User: The target is the biotin transporter BioY, possibly just one domain of it: MFRLETEVDKERRILLGRRLHDDNWDGSPELRALRSTPAEHEVPLEVWLLDDAGELAGGMSGRTWAYWLHVDLLWVDARHRGLGLGSRLLAEAESLARDGRACTRSRLETWGFQAPDFYRKQGYEVVGEVEDYPPGVSEFILVKRLDRPAGRPPRGPRGRFPGRRGRRR

The starting minibinder is: MYVILVIYNSPDGKILWTSSQKVKEEEVLEKLKETLEEVKEKLKKDPNIKVLVNLFVLESEYGIAEKSLTREFTEDVLEEFEKLLK

A model of the two together, with the target as the first chain:
């Protein structure tokens, strides 16, 4: 016999998270394989850009886990845009994640009115879209490999792919 | 609880070796000093490698890190990590 309660409860939420974590690790050899590796823990990663007065001119905030960097925030003050500072912040975060924590991939989400083209220029690829989040706005999911150099286009014959010759429908 | 994570990278960006230690608060300074001396000795033998040292502060033994510091190894890096231990 069960009852449902709907009150928000921080202590129950923490316990629920621990219970789910235990179930997931019991059920997944892949999750257990993270133990005692560089990728075991979720760890914050931050890069700050400060001006001569020590004021915040831009920054990146994110976290690493499971050999992934997840970029949460990236911002450069409008007074300093057009100078490549956003790409420098992102590149530094990627280098720290790759070289310092063994991350092989990076991911983020961004809205369509933000700069998804900025991330594509940095080597990110759109892998998903969530429509109406909020209504009328798409959120895009982007990923990048960190364990490969920024590549030249492949040499040799090109196959036929929708992205160059036809639209994905 | 703390994690000391060291990543040794080749000049071309490949990971050569990693070391991860979970240590208790009362042992972390001693272990960090030992680890940094090991890095120093490896760099004398192979000065072209790039070594990044991490110190993570865990919420619990199974938990998420609440603080972290990552630095490329230098002779003075211990002082920066000591600030995190305070």

Where do they meet?

Model: The binder's strands and loops lie against two stretches of the target, P38 to P44 and D99 to A102. Every structure and binding effect described here is computed rather than measured.

User: Binder I15, in a loop, rests against target A102. What is the predicted effect of I15A on complex formation?

Model: It is predicted to be strongly disfavoured. No reliable bound arrangement emerges, perhaps because alanine is too short to cover A102. The start remains the baseline.

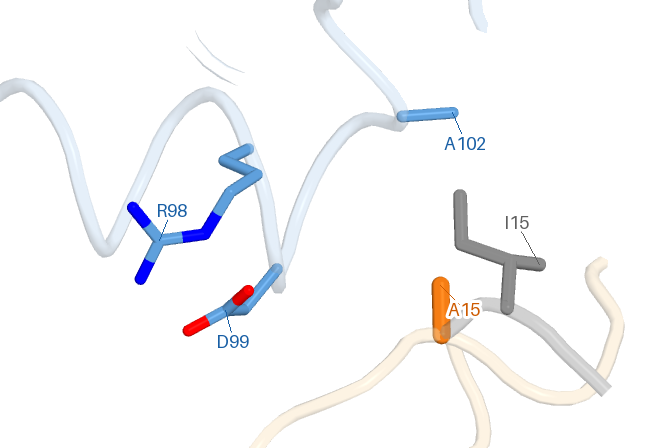
I15A near target R98, D99 and A102, with the old side chain gray, the new one orange and target residues blue. The close-ups each come from a single predicted structure, whose polar contacts are dashed; the text counts only contacts that most of the models share.

User: Binder K22, on strand 2, forms a salt bridge with target E40. Would K22A bind more weakly or more strongly?

Model: Much more weakly, by prediction. The binder has no dependable placement, and losing the charge pair is a plausible cause.

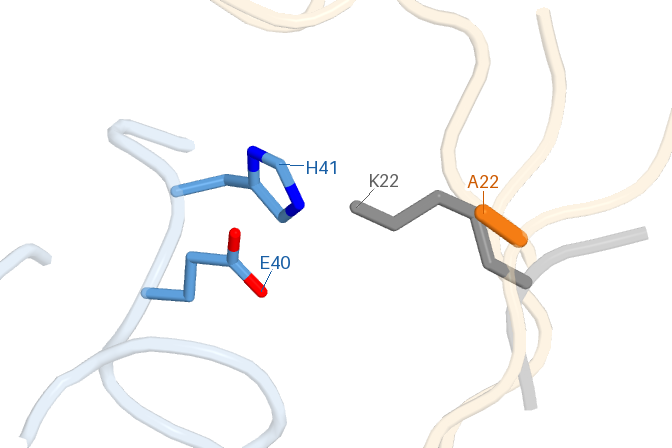
K22A beside target E40 and H41.

User: On the same strand, T18 touches target P38. Is T18D a good or bad idea?

Model: A good one, as predicted affinity rises. Aspartate touches P38 too, so the contacts do not explain the gain. T18D joins the baseline.

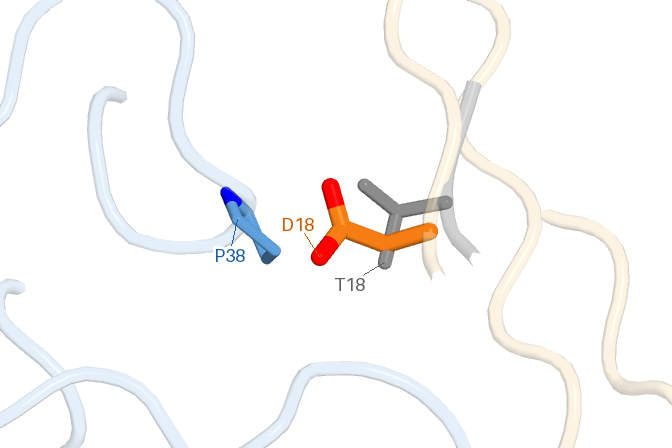
T18D beside target P38.

User: Binder loop residue Y62 leans on target R18. Should Y62V be avoided?

Model: Yes, predicted binding drops. Valine touches target R18 and H21, but the binder shifts and its G63 loses a backbone hydrogen bond to target H41. The larger ring may seat this loop better.

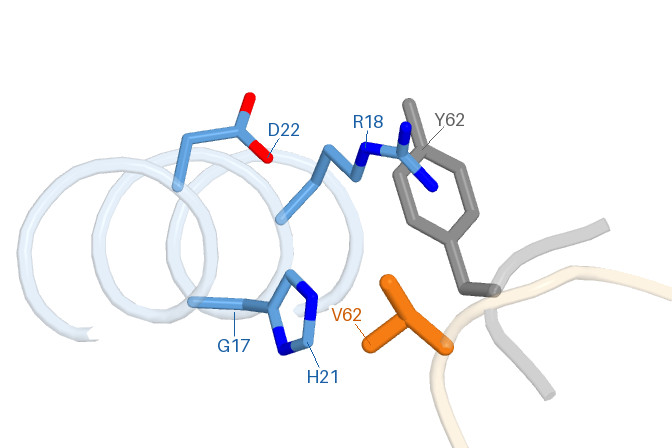
Y62V with target R18, H21 and D22.

User: Binder S68, on strand 4, hydrogen-bonds to target R101 and the P44 backbone. What should S68V do to complex formation?

Model: It is predicted to disfavour it. Valine meets target V43 and the binder shifts. That nonpolar contact probably cannot repay the hydroxyl's lost bonds.

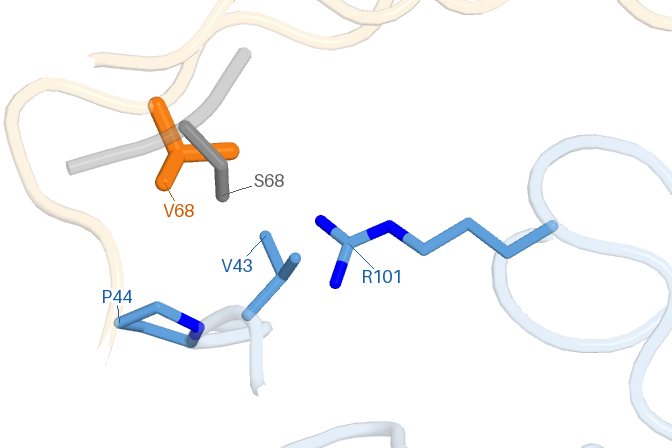
S68V with target V43, P44 and R101.

User: Binder N9, on strand 1, hydrogen-bonds to the backbone of target D99. Is N9Y weaker than the baseline, or stronger?

Model: It is expected to be far weaker. No convincing complex forms, suggesting that tyrosine is too bulky to replace the short amide.

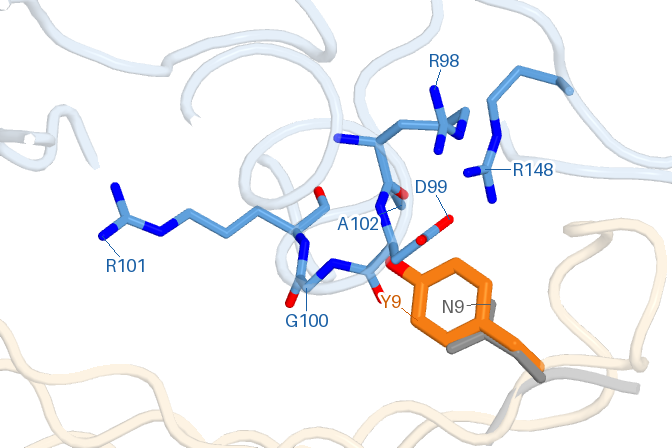
N9Y, overlaid on the earlier design's pose, near target D99, G100 and R148.

User: Binder L58, on strand 3, lies against target H41. Good idea or bad to try L58Y?

Model: Bad, with a steep fall in predicted binding. The binder's position becomes uncertain. Either the ring or its hydroxyl could be responsible.

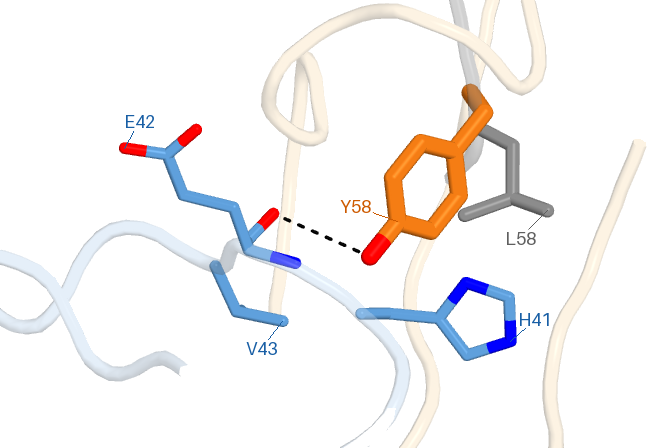
L58Y with target H41, E42 and V43.

User: Binder T70, on strand 4, hydrogen-bonds to target R101. Is T70S one to avoid?

Model: Yes, modelled binding drops sharply. Serine keeps the bond, so the contacts leave this unexplained. Threonine's branching may help support the strand.

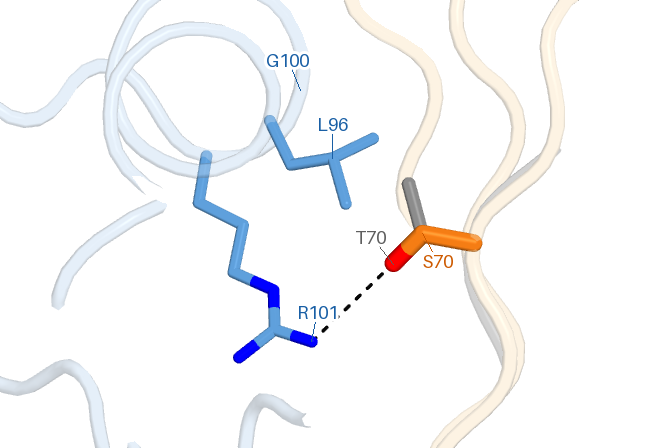
T70S with target L96, G100 and R101.

User: Binder loop residue K14 has no steady target contact, while L58 meets target H41. How do K14E and L58F together affect complex formation?

Model: It is predicted to be favoured, and both enter the baseline. E14 makes no steady contact and F58 still meets H41. Binder Y62 gains a hydrogen bond to target D22, and binder I64 reaches target V43 and P44, though the G63 bond to H41 goes. This trial alone cannot apportion credit, but it suggests that tyrosine's trouble at 58 is the hydroxyl.

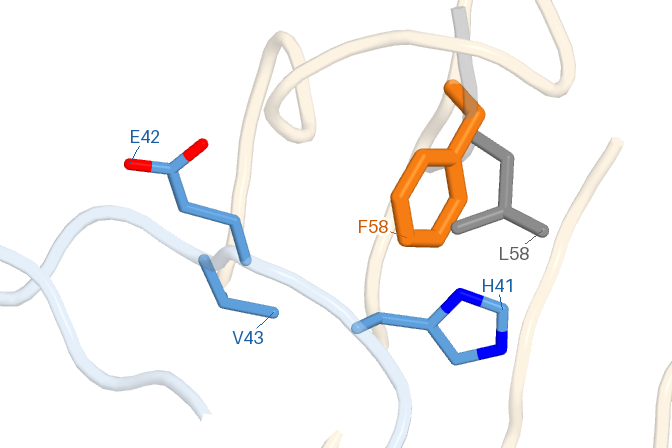
L58F with target H41, E42 and V43.

User: Binder loop residue A65 pairs backbones with target E42 and touches V43. Would A65K weaken or strengthen binding?

Model: Weaken it greatly, the prediction says. No clear docking emerges, possibly because lysine cannot fit where the backbones run so close.

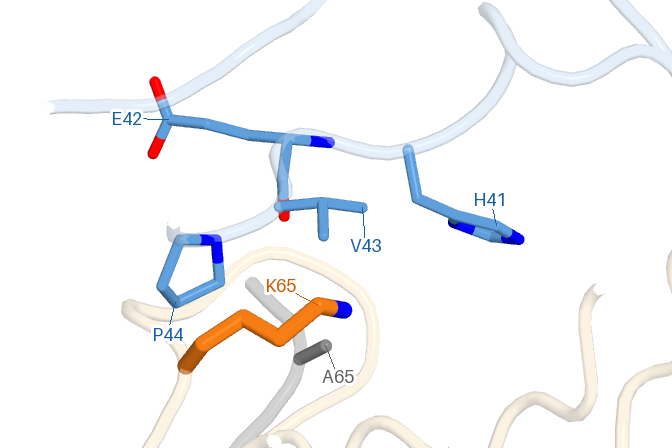
A65K with target E42, V43 and P44.

User: Binder I7, on strand 1, contacts target P38 and G100. Is I7K a good or bad idea?

Model: Bad, since computed binding falls a long way. The binder finds no reliable position, and burying a charge in this patch is probably costly.

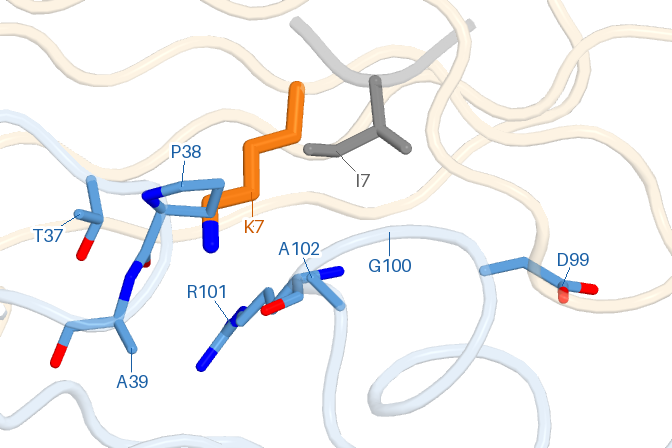
I7K, overlaid on the earlier design's pose, near target P38, G100 and R101.

User: Binder loop residue G63 only grazes target E42. Should G63A be avoided?

Model: Yes, predicted binding is much weaker. Alanine also just brushes E42, but binder N54 and T70 lose hydrogen bonds to target R101, and binder N9 loses packing against target D99. The loop may need a backbone shape that glycine adopts more easily.

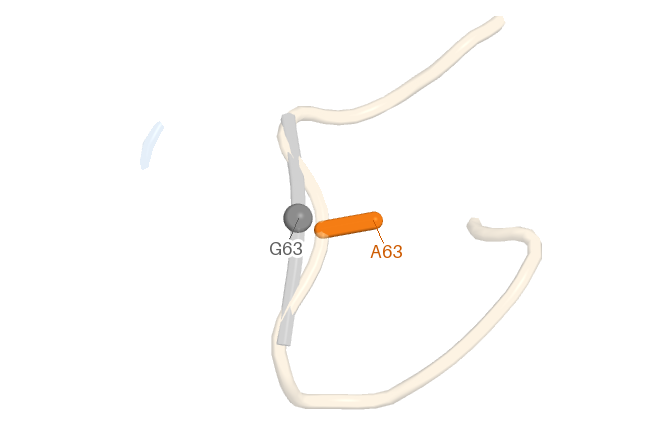
G63A, with the old binder overlaid on the new pose and no target residue near enough to draw.

User: Binder L5, on strand 1, sits against target P38. What does L5F do to complex formation?

Model: It is predicted to disfavour it heavily. Phenylalanine still meets P38, but the binder shifts, bringing its W17 onto the target while its V3, I15 and D18 lose contacts. The ring seems too large here.

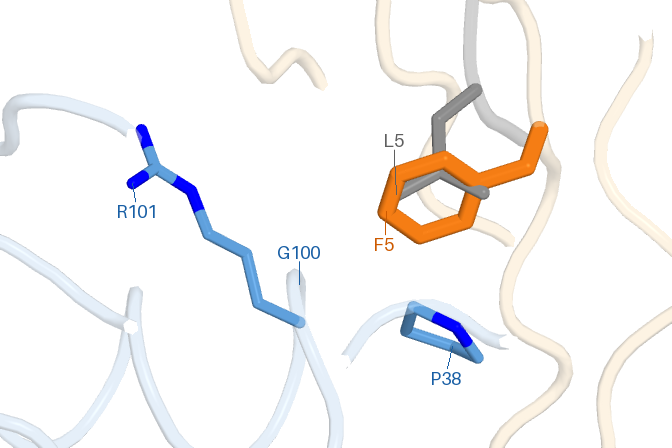
L5F with target P38, G100 and R101.

User: Binder L52, on strand 3, covers target D99 and G100. Would L52F be weaker or stronger?

Model: Stronger, by prediction, so it joins the baseline. Phenylalanine covers the same residues, although binder K50 loses its salt bridge to D99. A flat ring may fit well over glycine's exposed backbone.

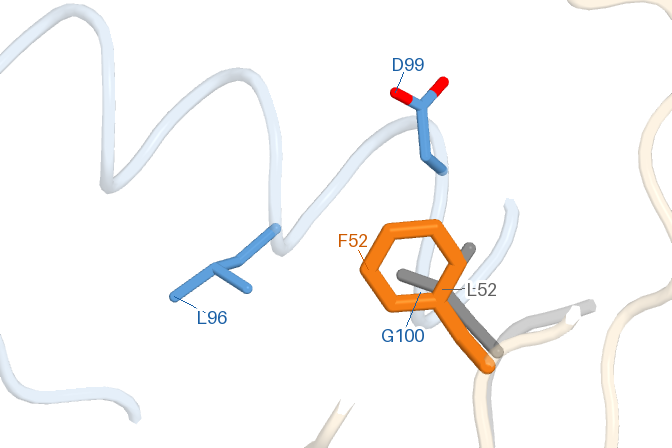
L52F with target L96, D99 and G100.

User: Binder E14 now touches target R152. Is reverting it, E14K, a good or bad idea?

Model: Neither, as predicted binding holds about steady. Lysine has no lasting contact, while binder S68 bonds to target R101 and binder T70 touches target G100. The charge at 14 seems to matter little, pointing to L58F as the source of the paired gain. The baseline keeps E14.

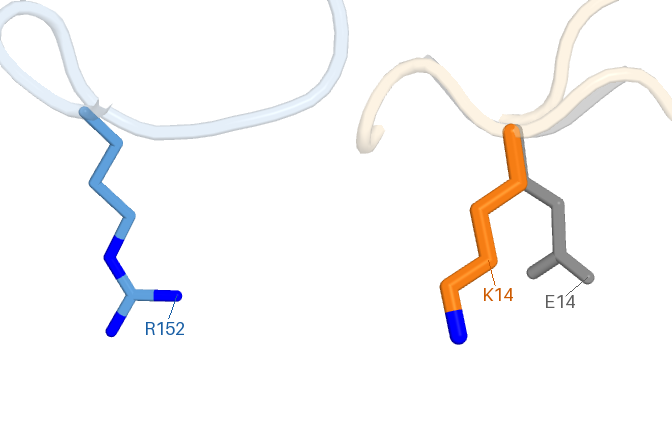
E14K beside target R152.

User: Binder N9 touches target D99 and bonds to its backbone, and binder E14 touches target R152. Should N9A with E14K be avoided?

Model: Yes, predicted binding drops. Neither new residue holds a contact, the binder shifts, and its N54 loses the bond to target R101. Since E14K alone is about neutral, losing the N9 amide is the likely cause.

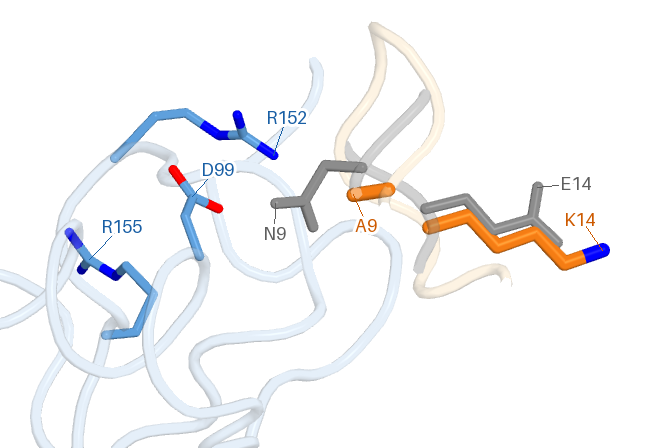
N9A and E14K with target D99, R152 and R155.

User: Binder V3, on strand 1, contacts target H41. How does V3T affect complex formation?

Model: It is predicted to be strongly disfavoured. Threonine lets go of H41, and binder I64 loses target V43, P44 and R63. The two side chains are similar in shape, so added polarity is the probable cost.

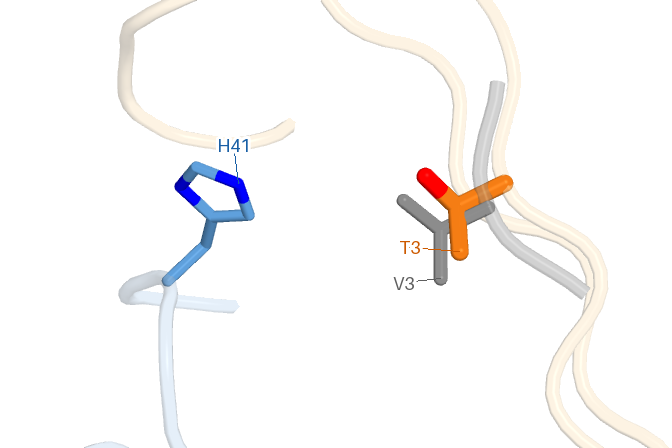
V3T beside target H41.

User: Which design is best overall?

Model: The one carrying K14E, T18D, L52F and L58F, which is predicted to bind far better than the start: MYVILVIYNSPDGEILWDSSQKVKEEEVLEKLKETLEEVKEKLKKDPNIKVFVNLFVFESEYGIAEKSLTREFTEDVLEEFEKLLK

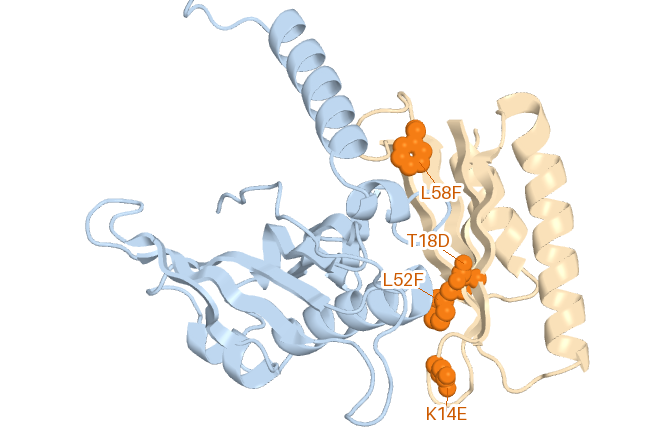
The final complex, with the target pale blue, the binder pale orange and side chains that differ from the start as orange spheres.

User: What does this target want from a binder?

Model: The predictions favour a closely fitted nonpolar face: binder L5 and I7 on target P38, V3 and F58 on target H41, I15 on target A102, and F52 over target D99 and G100. Phenylalanine suits 52 and probably 58, but not 5.

Around that face, they favour short polar side chains, with binder N9, N54 and S68 bonding to the target backbone, and N54 and T70 to target R101. In the binder's loop, they favour tyrosine at 62, glycine at 63 and a small residue at 65, with I64 lying along target E42 to P44. Binder D18 is preferred to threonine for unclear reasons, and K22 is worth keeping although its salt bridge is absent from the final model.

They argue against lysine at binder positions 7 and 65, hydroxyls at 3 and 58, alanine at 15, 22 or 63, valine at 62 or 68, and either shrinking or enlarging N9. Even T70S, which keeps its hydrogen bond, is predicted to cost a great deal of binding.